# Minibinder mutations at the surface of RsfS

The surface that this minibinder covered on the ribosomal silencing factor RsfS was a patch of β-sheet bordered by loops and short helical stretches. It combined aromatic and aliphatic side chains with several acidic and polar ones. The 68-residue helical binder lay across it with its first two helices. All structures and outcomes described here were predicted by computation, and none was measured in an experiment.

Target sequence: MDPIELINIIAQIIYDKKGFNILALDVKGISSITDYLIIAEGSVERHVKAISNEIIEELKKLKEMPLQVEGRVDADWIVIDYLNVMVHLFKPEMRELYALERLWSEGKIIDLKIKVENQA

Starting binder sequence: SERRRRRRRIFIQALPHISLYFPEAAALSDDVLEVFRRARRILDGYVEAAADKGEFSPEGLQEFIRQN

Predicted structure:
């Protein structure tokens, strides 16, 4: 699947599951570990885990399997490896501590195509 | 590939050791952006070096930080 298409699908799943502060970075040419980062938050460990499970389950329907998943036991930081796209899900305190967006501040922010319902 | 997977695993293992350093390093520096740039340079360099050896070593990371 095209990485940008995959990023937008993942971001939509995170948003629909009430994940927040969703950021996607293009790190091609500045990172040796992946091409794209998605960074987002869940409010508590159970929320972070629920978001990760939803991503994995929905992408499985699209025949997209993660190469590895780390951190599900504690769930204060979960990493889902989709090869050229890495998803980092944090509790708010852990996102601030690890500061991935500062580590890759030279990365280009990807404009996410998240559908936001206007029925409020 | 296996090499990219190994680099990712080592990155995930190394990041907590480096991130615990951020508050102290930022307090000692007049350029917080430089602190994060150095941290990323160290992280990237260690991940590449450790990927050839196939595993993460806390002692190896500390030595790499000392040298860089």
């Amino acid at each position: 699947m095209d990485p940008i298409e995959l990023i937008n699908i993942i971001a939509q799943i995170i948003y629909d599951k009430k994940g927040f502060n969703i950021l996607a970075l293009d790190v091609k040419g500045i990172s040796s570990i992946t091409d794209y980062l998605i960074i987002a938050e869940g409010s508590v460990e159970r929320h972070v885990k629920a978001i990760s499970n939803e991503i994995i389950e929905e992408l499985k329907k699209l025949k997209e399997m993660p190469l590895q998943v780390e951190g599900r036991v504690d769930a204060d930081w979960i990493v889902i490896d989709y090869l050229n796209v890495m998803v980092h899900l944090f509790k708010p305190e852990m996102r601030e501590l690890y500061a991935l967006e500062r580590l890759w501040s030279e990365g280009k922010i990807i404009d996410l195509k998240i559908k936001v319902e206007n029925q409020a | 590939s296996e090499r990219r997977r190994r680099r990712r695993r080592i990155f995930i293992q190394a990041l907590p050791h480096i991130s615990l350093y951020f508050p102290e390093a930022a307090a000692l520096s007049d350029d917080v952006l430089e602190v994060f740039r150095r941290a990323r340079r160290i992280l990237d360099g260690y991940v590449e070096a450790a990927a050839d050896k196939g595993e993460f070593s806390p002692e190896g990371l500390q030595e790499f930080i000392r040298q860089n």

In the starting design, binder helix 1 ran from target I33 and D81 past target W77 and Y98, while helix 2 covered target L103, W104 and E106. Each candidate was made from the best design so far and compared with it. Mutations always refer to the binder.

## R7L

R7L ranked lower than the starting design and was dropped. Binder R7, on helix 1, only grazed target S32 and I33, and the leucine could not be placed with confidence. Such faint contacts did not explain the loss.

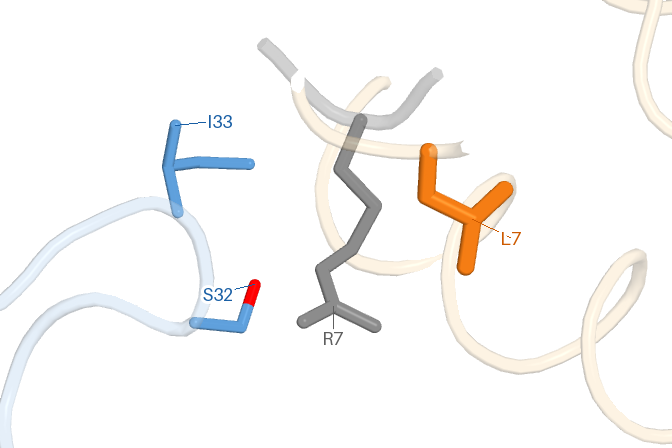
R7L is shown with the old side chain in gray, the new one in orange and target S32 and I33 in blue. Each close-up shows one of several predicted models, with close polar atoms joined by dashes; only those that persist from model to model count as bonds in the text.

## Q62A

Q62A left the ranking about where it was and was not kept. Binder Q62 sat on helix 3 with no lasting contact to the target, and the alanine's placement was uncertain. There was probably little at the interface for this mutation to change.

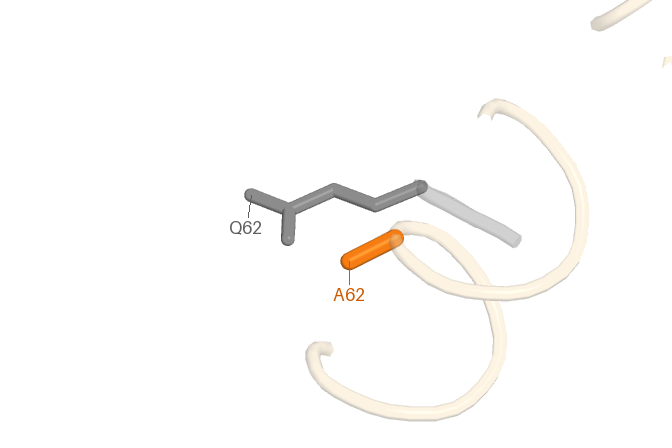
Q62A is shown with no target residue near enough to draw.

## F11V

The calculation neither favored nor disfavored F11V, so the phenylalanine stayed. Binder F11, on helix 1, rested against target I33 and W104, whereas the smaller valine reached only I33.

Elsewhere, binder S19 met target L97 and binder L43 met target W104, while binder I12 lost target E70 and binder F36 lost target L103. These gains and losses may have roughly cancelled.

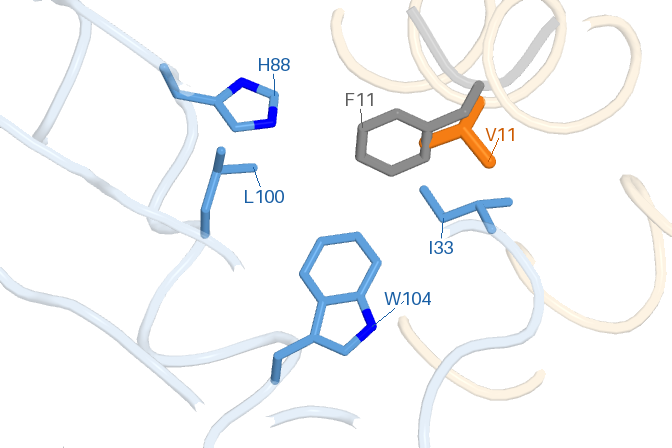
F11V is shown beside target I33, H88, L100 and W104.

## F11M

F11M ranked about level with the starting design, which remained the best design so far. The methionine kept the contact with target I33 and exchanged target W104 for M86. Binder L43 again picked up target W104, and binder P16 lost touch with target Y98. A flexible hydrophobic side chain seemed an adequate substitute for the ring.

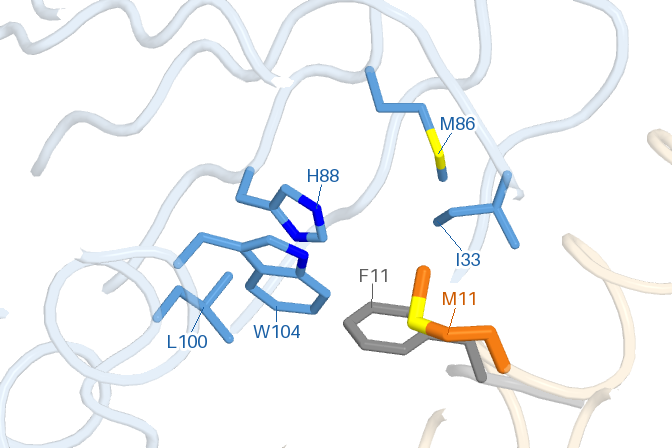
F11M is shown among target I33, M86, H88, L100 and W104.

## P23R

P23R gave a better predicted binder and was carried forward. Binder P23, at the far end of helix 1, had no consistent partner on the target, but the arginine lay against target L97. At the other end of the helix, binder R4 lost its salt bridge to target D35 and binder R5 lost its contact with target L67.

The longer side chain may have helped by extending the interface. Removing proline also frees a backbone amide and relaxes the local geometry, which could have contributed.

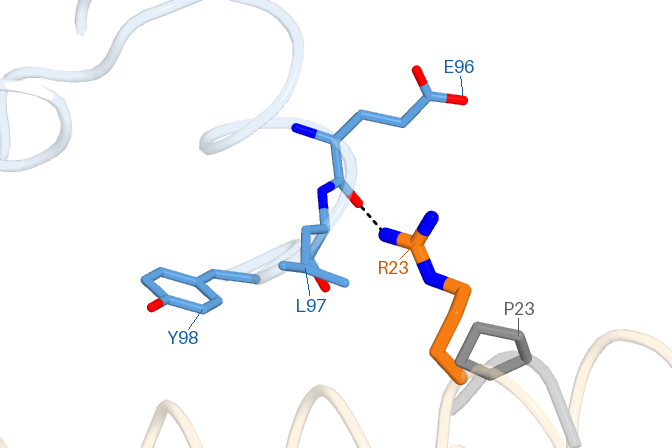
P23R is shown near target E96, L97 and Y98.

## L15F+F36A

L15F+F36A was favored by the calculation, and this candidate became the best design so far. On helix 1, binder L15 had touched target W77, Y98 and L100; the phenylalanine kept W77 and otherwise turned to target H88 and W104. On helix 2, binder F36 had covered target A99, R102 and L103, of which the alanine retained only L103.

Binder R5 also gained a hydrogen bond to the backbone of target L67, binder I12 reached target Q68 and M86, and binder R8 stopped packing against target D81. Because one side chain grew as the other shrank, this candidate alone could not show which mutation was responsible.

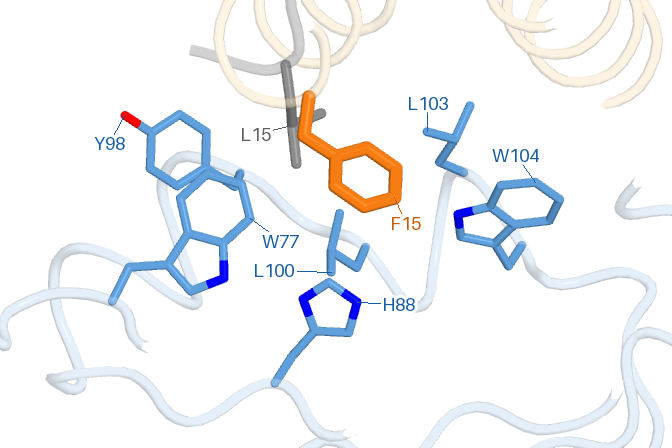
L15F is shown among target W77, H88, Y98, L100, L103 and W104.

## F15L

F15L ranked far higher and was adopted, leaving P23R+F36A as the differences from the start. The restored leucine touched target W77 and W104, as the phenylalanine had, but not target H88. Leucine probably fitted between the tryptophans more comfortably than a larger, rigid ring.

This candidate also separated the previous pair. With L15 back, F36A was the only difference from the lower-ranked P23R design, so the gain belonged to the alanine, and L15F had been holding it back. One possible reason is that a small residue at binder position 36 let the helices settle better around target L103.

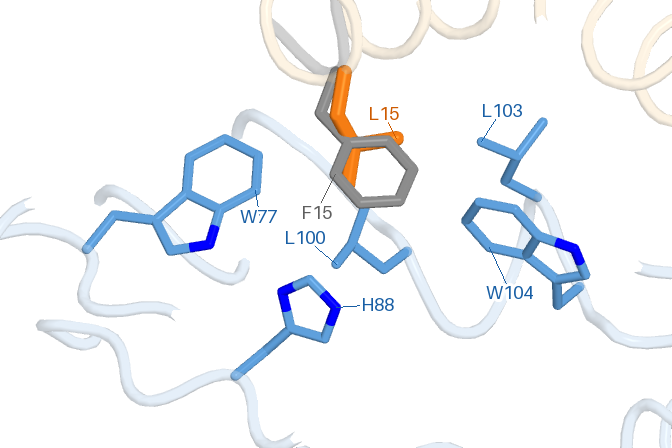
F15L is shown among target W77, H88, L100, L103 and W104.

## L33Q

L33Q was expected to make little difference and was set aside. Binder L33, on helix 2, leaned on target E106. The glutamine kept that contact and added a hydrogen bond to target S105, while binder S19 gained one to the backbone of target L97. Hydrogen bonds at the edge of an interface often just replace bonds to water, which may be why these brought no benefit.

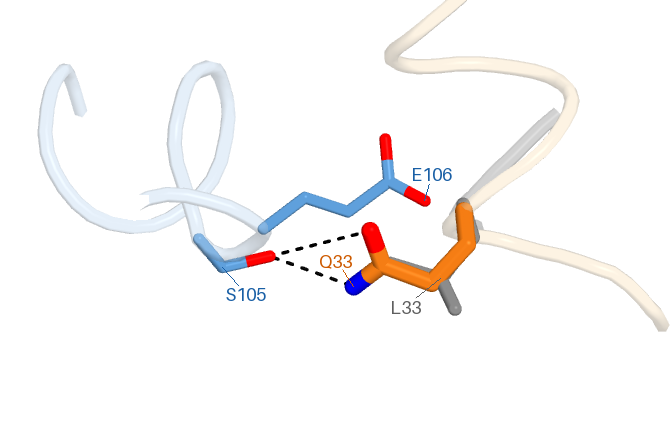
L33Q is shown next to target S105 and E106.

## L15A

L15A made a far poorer predicted binder, and the leucine was retained. Where binder L15 had nestled against target W77 and W104, the alanine scarcely reached W77. Cutting the side chain back to a methyl group probably left a gap in the hydrophobic center of the interface. Together with the phenylalanine result, this suggested a site with a narrow size preference.

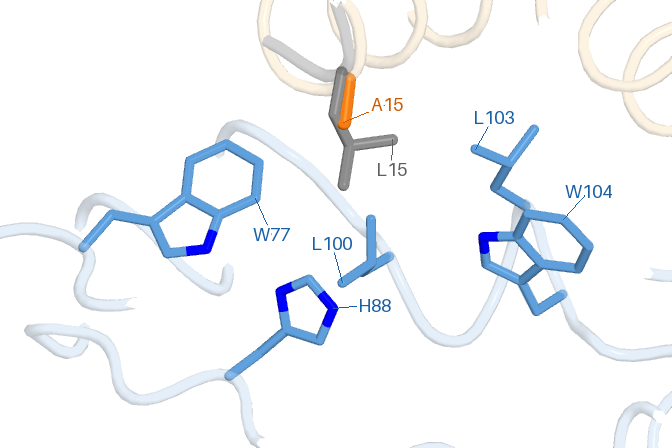
L15A is shown among target W77, H88, L100, L103 and W104.

## R23K

With R23K the ranking hardly moved, so the arginine stayed. Both side chains lay against target L97, and the lysine also formed hydrogen bonds to the backbone of target E96 and L97. Either long, positively charged residue appeared to serve. The result was equally consistent with the earlier gain having come from the removal of proline.

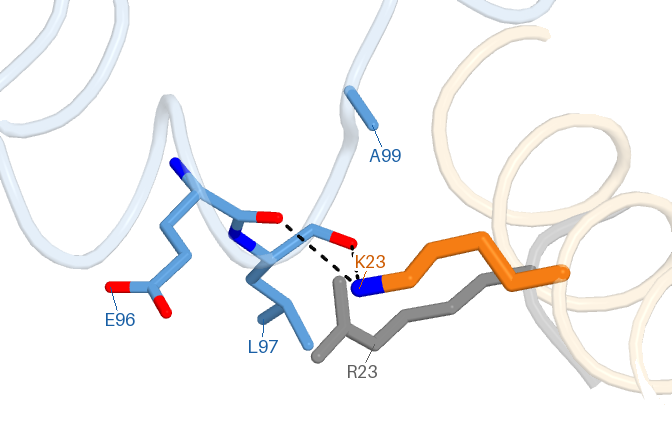
R23K is shown near target E96, L97 and A99.

## R37H

R37H was a comparable predicted binder and was not taken forward. Binder R37, on helix 2, lay against target E106 and formed a salt bridge with it. The histidine kept the packing and offered a hydrogen bond instead. That particular charge pair seemed dispensable, perhaps because binder R40 could also pair with target E106.

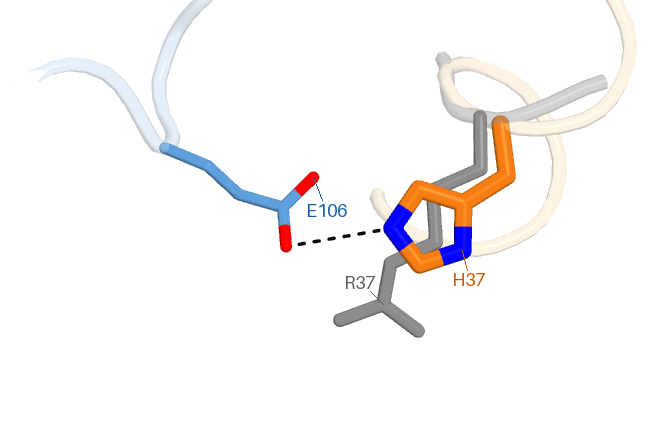
R37H is shown beside target E106.

## V32N

The calculation was indifferent to V32N, and the valine remained. At this helix 2 position, valine and asparagine alike only brushed target R102. Binder R23 came close to the like charge of target R102 in this candidate, with no evident net cost. Binder position 32 was probably too peripheral for its polarity to matter much.

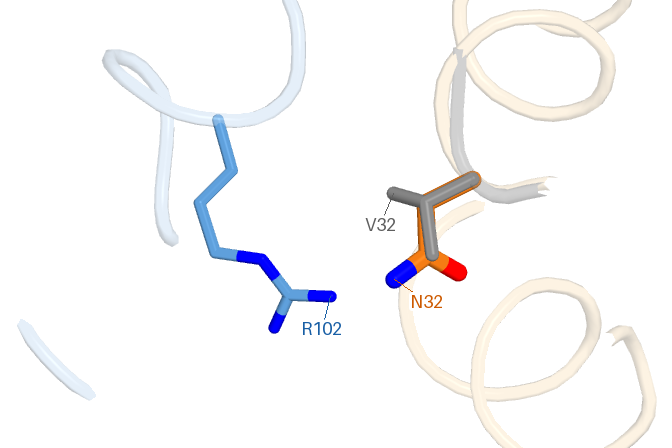
V32N is shown beside target R102.

## R7L

R7L, now made in the P23R+F36A design, ranked about the same and was not kept. Binder R7 skimmed target S32 and I33, and the leucine made only slight contact with I33. The same mutation had been disfavored in the starting design, so its effect appeared to depend on the rest of the binder. The contacts did not show why.

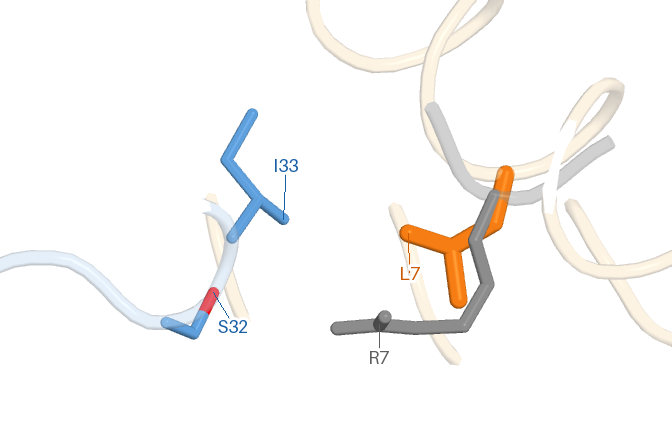
R7L is shown next to target S32 and I33.

## F11R

F11R was expected to hurt and was discarded. In the best design so far, binder F11 sat against target I33, M86 and W104. The arginine held on to I33 and made a hydrogen bond to target S32, but gave up M86 and W104.

Valine had also reached only target I33, without penalty, although in an earlier design. Lost packing was therefore unlikely to be the whole reason, and placing a charge against this nonpolar patch was a more plausible cost.

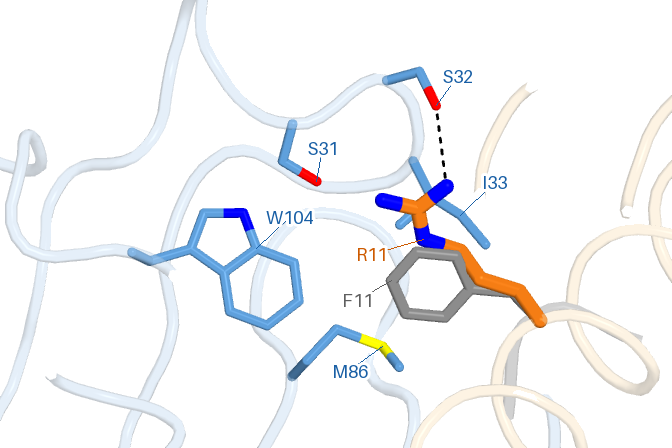
F11R is shown among target S31, S32, I33, M86 and W104.

## R8F

R8F ranked higher and joined P23R+F36A in the best design so far. Binder R8, on helix 1, had formed a salt bridge with target D81, and had both touched target I33 and L83 and hydrogen-bonded to their backbone. The phenylalanine instead spread across the target's sheet, over Q68, E70, V79, D81 and M86.

Binder R4 gained a hydrogen bond to the backbone of target I33 and contacts with target I33 and L67, while binder I12 lost target M86. The ring probably suited the platform formed by target V79, M86 and the carbon chains of their polar neighbors, with binder R4 taking over part of the old arginine's role.

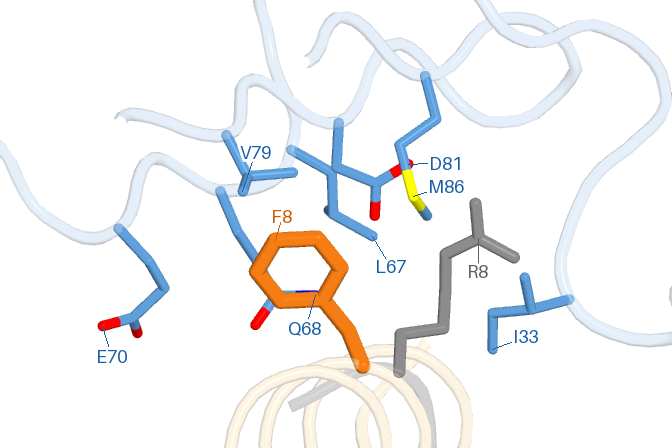
R8F is shown with target I33, L67, Q68, E70, V79, D81 and M86.

## F11H

F11H was expected neither to help nor to hurt, and the phenylalanine was kept. The histidine preserved the contacts with target I33 and W104 but not M86, and binder R4 lost its contact with target L67. Histidine is polar but often uncharged, and its flat ring may have mimicked phenylalanine in a way that arginine could not.

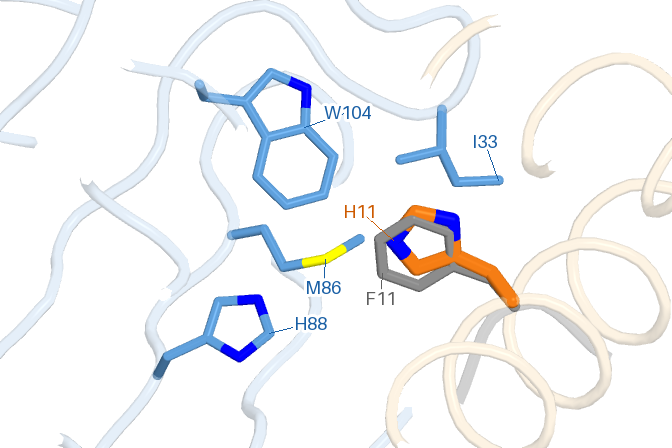
F11H is shown among target I33, M86, H88 and W104.

## R8F+P23R+F36A

The best design overall carried R8F+P23R+F36A. It was a far better predicted binder than the starting design, and its interface was modelled with confidence.

Final binder sequence: SERRRRRFRIFIQALPHISLYFREAAALSDDVLEVARRARRILDGYVEAAADKGEFSPEGLQEFIRQN

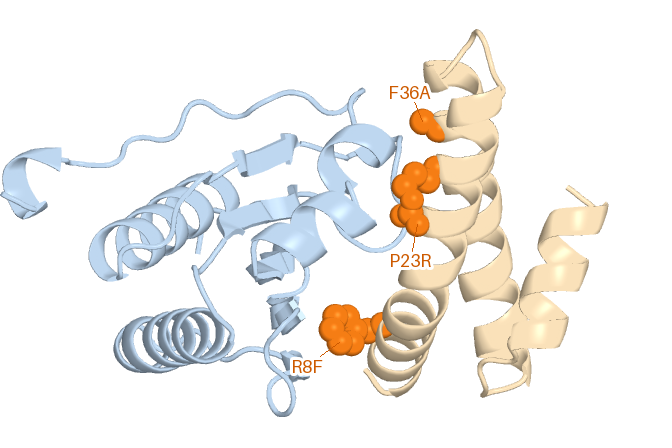
The whole final complex is shown with the target in pale blue, the binder in pale orange and the side chains of R8F+P23R+F36A as orange spheres.

## What the predictions favored against RsfS

The predictions favored a hydrophobic face on binder helix 1, sized to fit the target's sheet and tryptophans. Binder position 15 was the most sensitive of those tried: leucine, lying against target W77, L100 and W104, ranked far above both alanine and phenylalanine. At binder position 8, an aromatic ring over target V79 and M86 was preferred to a salt-bridging arginine. Binder position 11 tolerated phenylalanine, valine, methionine or histidine beside target I33. Binder I12, P16 and F22 continued this face in the model but were never varied.

On helix 2, the calculation preferred alanine to phenylalanine at binder position 36, opposite target L103, even though the ring touched more of the target. At binder position 23, near target L97, arginine was favored over proline, and lysine did about as well as arginine.

Polar contacts lined the edges of the final model, where binder R4 paired with target D81, binder R37 and R40 paired with target E106, and binder D44 hydrogen-bonded to target S32. Of these binder residues only R37 was varied, and histidine could replace it. The mutations at binder positions 32, 33 and 62 made little difference, and leucine at position 7 offered nothing over arginine.

The binder features to avoid, by these predictions, were an undersized or oversized side chain at position 15, a charged arginine at position 11, a bulky ring at position 36 and proline at position 23.